A minibinder against bacterial cytidine deaminase

The binder covered a mostly helical patch of bacterial cytidine deaminase, where methionine and isoleucine side chains lay among arginines, smaller polar residues and neighbouring loops. All structures and binding outcomes here were computed, and none was measured.

Target sequence: MDRVSKTNYYLDIAQTVLERSTCLRFRFGAIIVKNDSIVSTGYNGAPRGRKNCTDIGSCVCGSGSHGKDSSDACRAVHAEMNCIISATREQMLDSTMYLCGVDAVTGEIINDANSCQTCRRMIINAGISKVVIRSSPTCYVTYNVRDWVLNDDSIGY

Starting binder, 66 residues: GEDYPGMSEENFESLFEMLAGMSAEELEEFLEMYEEMVENGELSEEQIMSEAQYQAIMDLFEEAQQ

Co-folded model of the target and the binder:
Amino acid sequence: MDRVSKTNYYLDIAQTVLERSTCLRFRFGAIIVKNDSIVSTGYNGAPRGRKNCTDIGSCVCGSGSHGKDSSDACRAVHAEMNCIISATREQMLDSTMYLCGVDAVTGEIINDANSCQTCRRMIINAGISKVVIRSSPTCYVTYNVRDWVLNDDSIGY
Amino acid sequence: GEDYPGMSEENFESLFEMLAGMSAEELEEFLEMYEEMVENGELSEEQIMSEAQYQAIMDLFEEAQQ
């Protein structure tokens, strides 16, 4: 029996974190890891006693007309931001964020999750060095955050 | 609204440092997202800024608009 890789181990934890999400459409979980220690976790939610985005029937953050996020990626932003707010820069410097999202109806892993422009800026300023996003049960994509600084004019530096 | 007890000093200082130096547009986007997360119940009480902490971020925003 093979030992799970460290990357998949942390992605499995992020996937467990999303189980606390109250969103009825897309559930995201994120963790931040430094020196083999989880320093924070975060998930997206829905308003207490209020309708979520599935009840509204439209994305309120960065639909194609805004050019920032798809409706799916919008809720990932809240999981990422929750993680960052819950930790200090000292804890996050040179850390890795692990992110996973699932369709709340089908349970399938969202294969095109991405960090929005605002979260990328916060991730850069926190000193996080990598973002790893699960794209399927067996695959993930690793983003080196320094590439966002060097190659992405959309962040506004 | 309500009077929240606020983030810990350590966490708030960290957040403030991450926001310092951002453009007015970036700070506005952060504030809109933060307020949405509060309204949506996505933040615990210790993740929600007190009125004084929030005002400090508003002062950063106003400075960035100059």

At each step a script made swaps in the parent, meaning the best design so far.

Step 1 made E26Q and M33N. According to the prediction, this variant bound far worse than the parent. In the parent, binder Glu26 formed a salt bridge with target Arg121, and binder Met33 lay against target Val77, Met81 and Thr118. The variant could not be placed reliably. Losing the charge, the nonpolar packing or both may have been responsible.

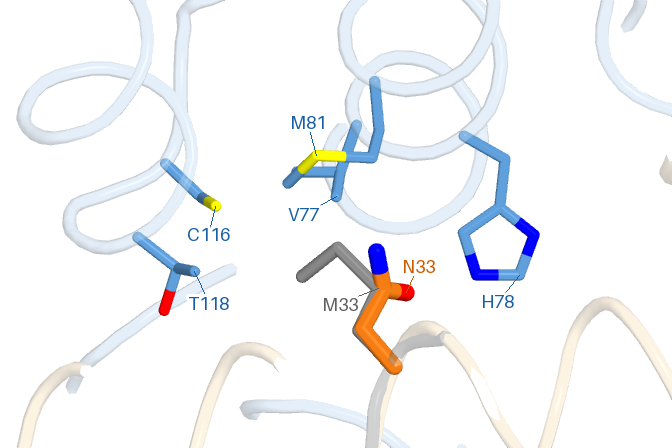
M33N overlaid on the parent's pose near target Val77, Met81 and Thr118, with the old side chain gray, the new one orange and target residues blue. Throughout, dashed lines are the polar contacts of just the one model drawn; the text follows the consensus of the predictions, so the two can differ.

Step 2, M37L with L43F, rendered the modelled binder less sticky toward the target. Binder Met37 had reached target His78, Met81 and Asn82, whereas the shorter leucine kept only His78. Binder Phe43 settled against target Asn82 and Ile85, where leucine had only grazed Asn82, but binder Glu42 traded its hydrogen bonds to target Gly45 and His78 for one to Tyr43. The added packing apparently did not cover the losses.

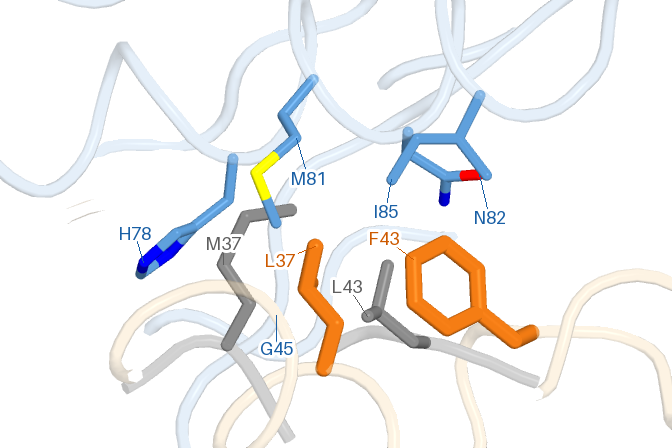
M37L and L43F beside target His78, Met81, Asn82 and Ile85.

Step 3 combined N11M, N40V and E42K, and predicted affinity was far lower than the parent's. Binder Asn11 had skimmed the target, Asn40 had rested on target Pro47, and binder Glu42 had hydrogen-bonded to target His78 and the Gly45 backbone. No dependable pose emerged. A lysine side chain cannot accept hydrogen bonds as glutamate does, which made E42K a plausible suspect.

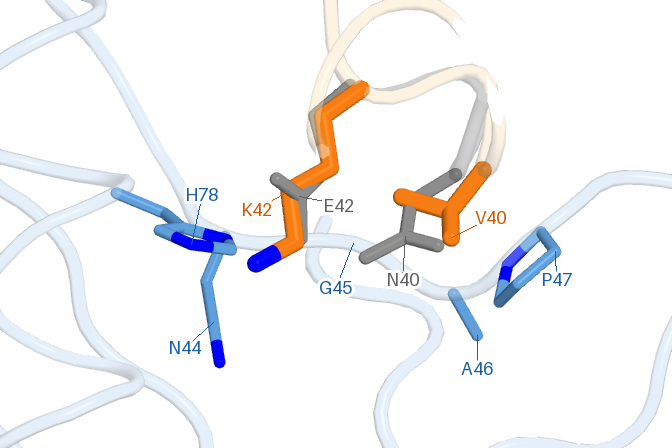
E42K and N40V overlaid on the parent's pose near target Gly45, Pro47 and His78.

Step 4 introduced E36D and E42R, which the calculation suggested might render the binder far less potent at binding. Binder residue 36 only brushed target His78 in either form. Binder Arg42 kept the backbone hydrogen bond to target Asn82 but lost the glutamate's contacts with Gly45 and His78. The pose shifted, and binder Gln47 lost a hydrogen bond to target Asn82. This strengthened the suspicion against a positive charge at position 42.

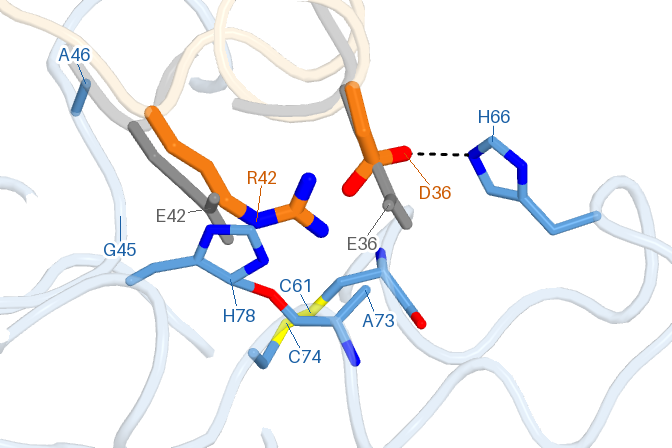
E42R and E36D near target Gly45, Ala46 and His78, with the parent overlaid on the new pose.

Step 5 made N11A, E39V and L43K, and the variant was predicted to bind far worse than the parent. Binder Asn11 and Leu43 had touched the target only lightly, and Glu39 had no lasting contact. With no trustworthy pose for the variant, these contacts did little to explain the drop.

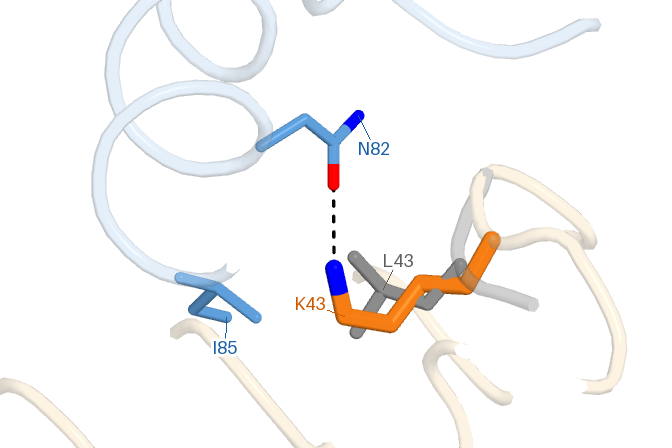
L43K beside target Asn82 and Ile85.

In step 6, N11D, E36Q and L43V left the binder far less sticky in the model. All three original side chains had made only glancing contacts, and the variant's position was uncertain, so the cause stayed unclear.

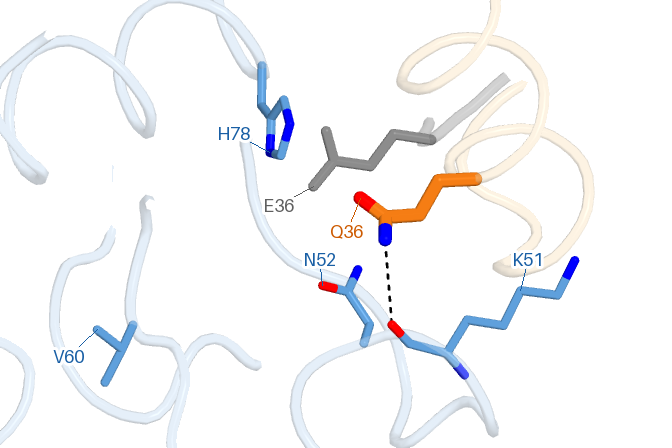
E36Q near target Lys51, Asn52, Val60 and His78.

Step 7 paired E36H with N40K, and computed affinity was lower than the parent's. Binder His36 grazed target His78 much as glutamate had. Binder Lys40 gave up the asparagine's packing against target Pro47 for a faint touch on Ala46. Added positive charge may also have suited this target loop poorly, since it carried Arg48, Arg50 and Lys51.

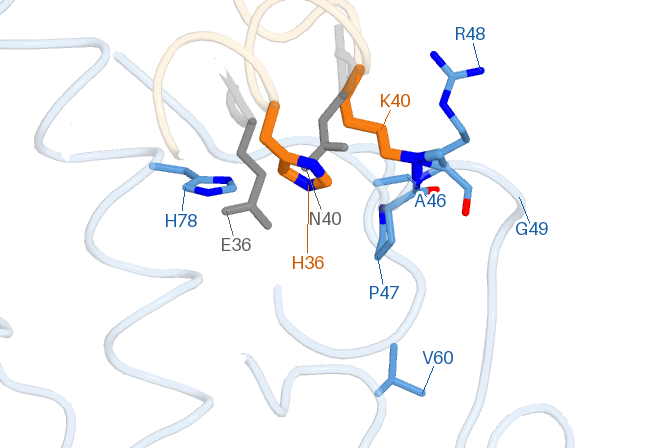
N40K and E36H near target Ala46, Pro47, Arg48 and His78.

Step 8 tried E10A and F30L, which by prediction might leave the binder about equally potent at binding. Binder Ala10 lost most of the packing against target Thr88 but removed a negative charge near target Glu90. Binder Leu30 kept the phenylalanine's contact with target Met122 and exchanged Met81 for Thr118. Gains and losses may have cancelled, and the starting design remained the parent.

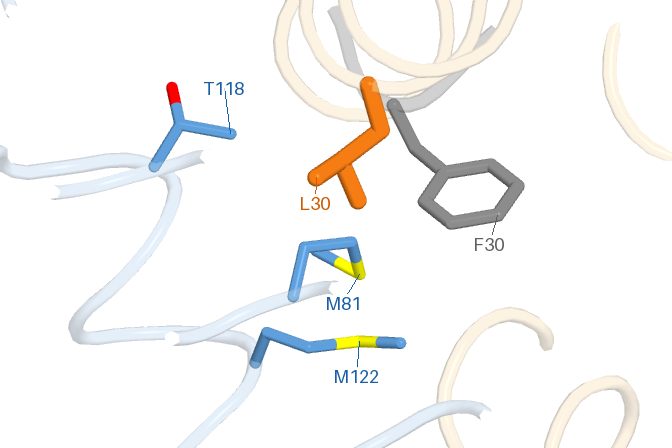
F30L beside target Met81, Thr118 and Met122.

Step 9 made S14V, M18W and M33F. According to the prediction, the variant bound far worse than the parent. Binder Ser14 had hydrogen-bonded to the backbone of target Arg89, and binder Met18 had nestled among target Ile84, Arg89, Met92, Met122, Asn125 and Ala126. Valine lacks the hydroxyl, and tryptophan may have overfilled that hollow. Without a credible pose, the effect of binder Phe33 near target Met81 could not be judged.

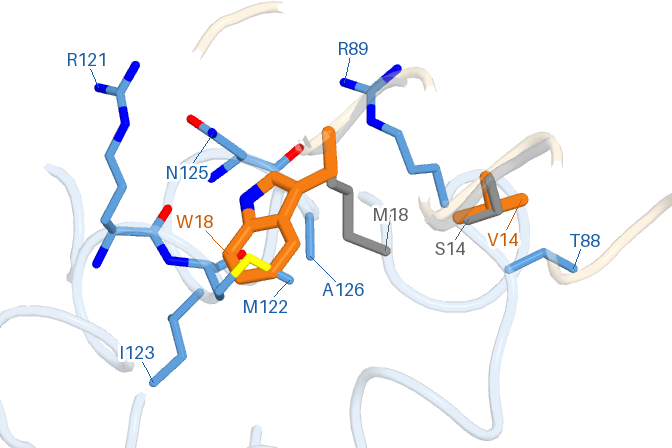
M18W and S14V overlaid on the parent's pose near target Thr88, Arg89, Met122 and Asn125.

In step 10, N11P, M22F and E26R rendered the modelled binder far less sticky. Binder Met22 had leaned on target Arg121 and Met122, and binder Glu26 had paired with that same arginine. No clear binding arrangement was found. Arginine at 26 would be expected to repel the former partner, while proline could have disturbed the binder's first helix.

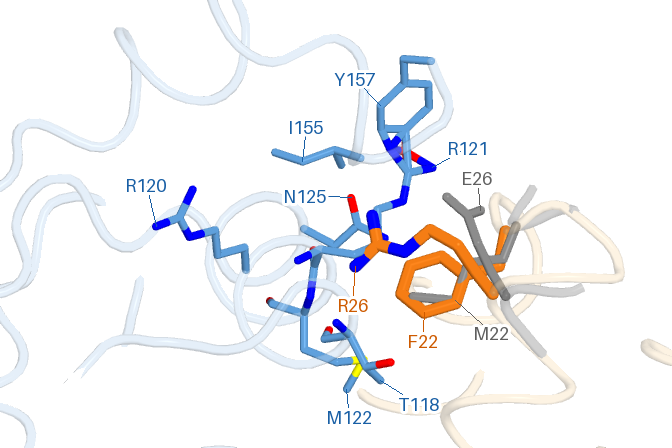
E26R and M22F overlaid on the parent's pose near target Thr118, Arg121 and Met122.

Step 11 combined E10V, N11R and M33W, and predicted affinity was higher than the parent's. Binder Val10 kept the packing against target Thr88 without placing a like charge near Glu90. Binder Arg11 rested on target Ser86, which asparagine had only skimmed. Binder Trp33 spread across target His78, Met81, Asn82 and Ile85, leaving the methionine's contacts with Val77 and Thr118 and taking over surface that binder Met37 had covered.

Binder Glu26 and Glu29 also gained hydrogen bonds to target Gln117 and His78, respectively. The broad indole ring plausibly suited this partly nonpolar face, though the credit could not be divided among the swaps. All three were carried forward in the new parent.

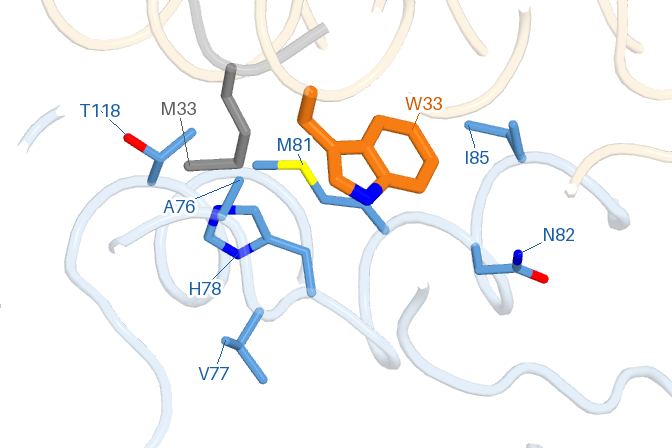
M33W beside target His78, Met81, Asn82 and Ile85.

Step 12 introduced E26K and E42R, which the model suggested might make the binder far less potent at binding. In this parent, binder Glu26 held its salt bridge to target Arg121, while binder Glu42 hydrogen-bonded to target Thr22 and lay against Gly45. The variant had no reliable pose, in keeping with the poor showing of earlier charge reversals at both positions.

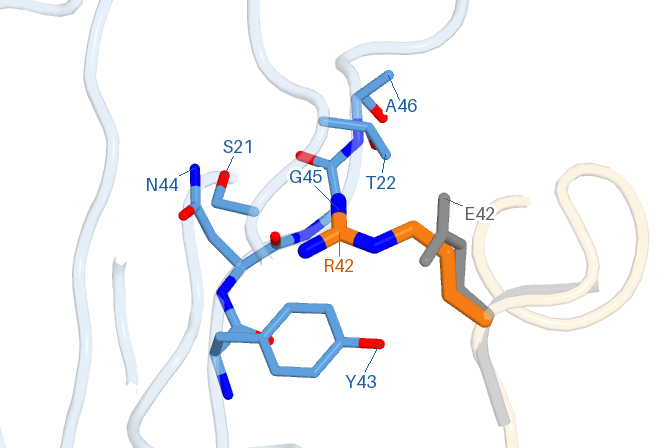
E42R overlaid on the parent's pose near target Thr22, Tyr43 and Gly45.

Step 13 made L19F, E26D and E29F, and the variant was predicted to bind worse than the parent. Binder Phe19 met target Met122 as leucine had. Binder Asp26 preserved the salt bridge but hydrogen-bonded to target Thr118 instead of Gln117. Binder Phe29 still touched target Thr118, yet lost the glutamate's hydrogen bonds to it and to His78. Those lost bonds offered one explanation, and the surviving salt bridge may have limited the damage.

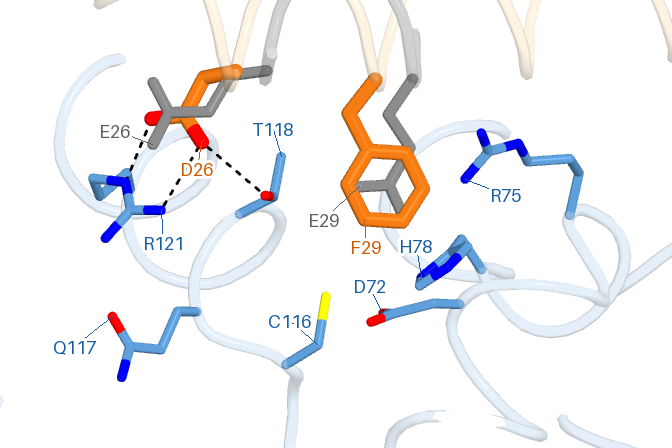
E29F and E26D near target His78, Gln117, Thr118 and Arg121.

In step 14, V10Q, W33N and E36W made the binder far less sticky in the calculation. Binder Gln10 lost the valine's hold on target Thr88, and binder Asn33 reached only Met81 of the target patch that tryptophan had covered. Binder Trp36 lay against target Tyr43, Gly45 and Pro47, where glutamate had met Arg48. A large ring on this loop apparently could not make up for the packing lost elsewhere.

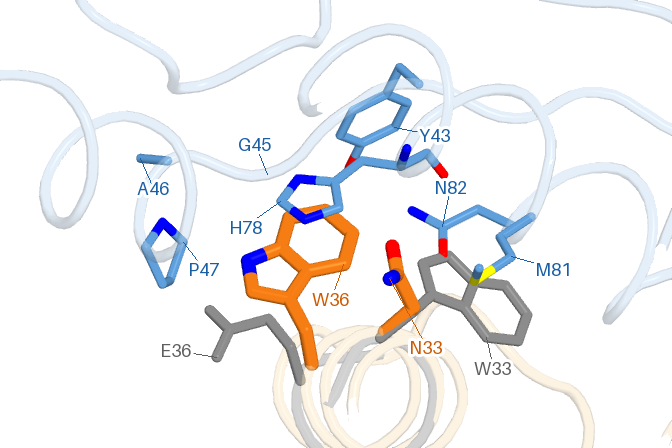
E36W and W33N near target Tyr43, Pro47, His78 and Met81, with the parent overlaid on the new pose.

Step 15 combined R11H, E26I and E39P, and computed affinity was far lower than the parent's. Binder Arg11 had rested on target Ser86, and binder Glu26 had paired with target Arg121, a bond that isoleucine cannot form. Binder Glu39 had no persistent contact, but proline there could have distorted the second helix. The variant's placement was too uncertain to separate these possibilities.

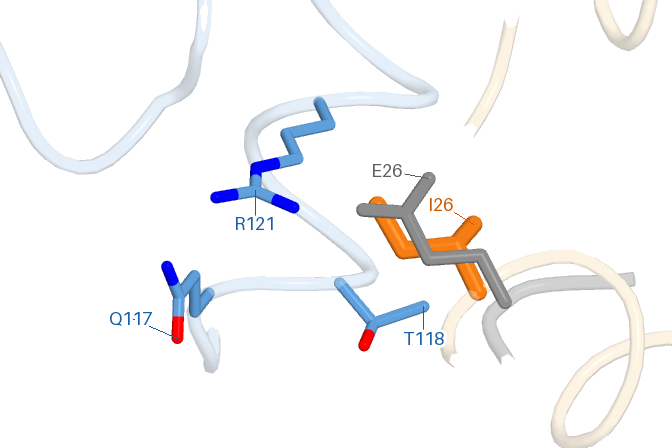
E26I near target Gln117, Thr118 and Arg121.

Step 16 paired M18I with N40D, which by prediction might render the binder more potent at binding than the parent. Binder Ile18 kept contact with target Arg89, Asn125 and Ala126, including the backbone hydrogen bond to Asn125, and exchanged Ile84 and Met92 for Met122. Binder Asp40 made no lasting contact, where asparagine had grazed target Ala46. The contacts did not clearly explain the gain, though a less flexible side chain at 18 or distant attraction to the target's basic loop could have helped. Both swaps were kept.

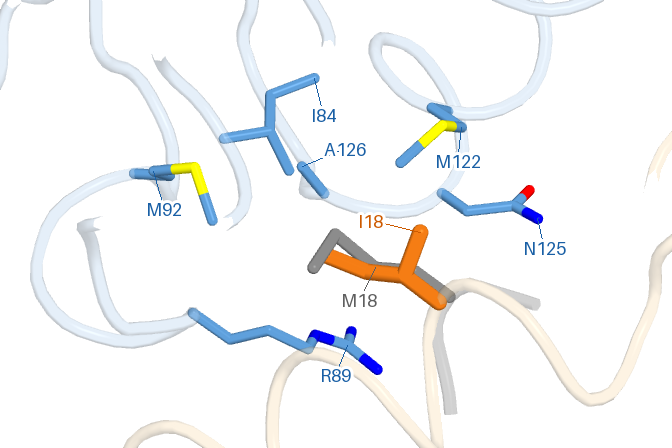
M18I among target Ile84, Arg89, Met92, Met122, Asn125 and Ala126.

The best design overall carried E10V, N11R, M18I, M33W and N40D, and was predicted to bind far better than the start.

Final sequence: GEDYPGMSEVRFESLFEILAGMSAEELEEFLEWYEEMVEDGELSEEQIMSEAQYQAIMDLFEEAQQ

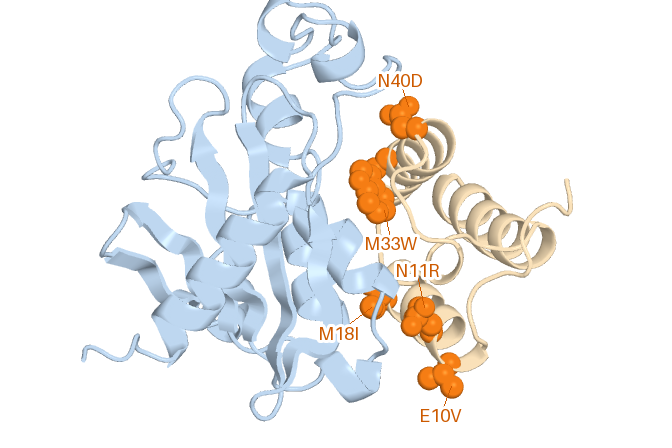
The final complex, with the target pale blue, the binder pale orange and the side chains changed from the start shown as orange spheres.

Because swaps always came in groups, preferences at single positions remained inferences. The predictions favored a nonpolar centre on the binder: Ile18 against target Met122 and Ala126, Phe30 against target Met81, Ile85 and Met122, and Trp33 across target His78, Met81, Asn82 and Ile85. Leucine appeared tolerable at 30. At the edge, they favored an uncharged binder Val10 on target Thr88 and binder Arg11 reaching target Ser86.

Around that centre, the favored design set binder Glu17 and Glu26 opposite target Arg89 and Arg121, respectively. Hydrogen bonds ran from binder Ser14 to the target's Arg89 backbone, from binder Glu29 to target His78 and Thr118, from binder Glu42 to target Tyr43, and from binder Gln47 to target Asn82 and Ser86. The predictions disfavored binders that lost the acid at 26, carried a positive charge at 40 or 42, had asparagine at 33 or tryptophan at 18, replaced Leu43, or put proline into a helix.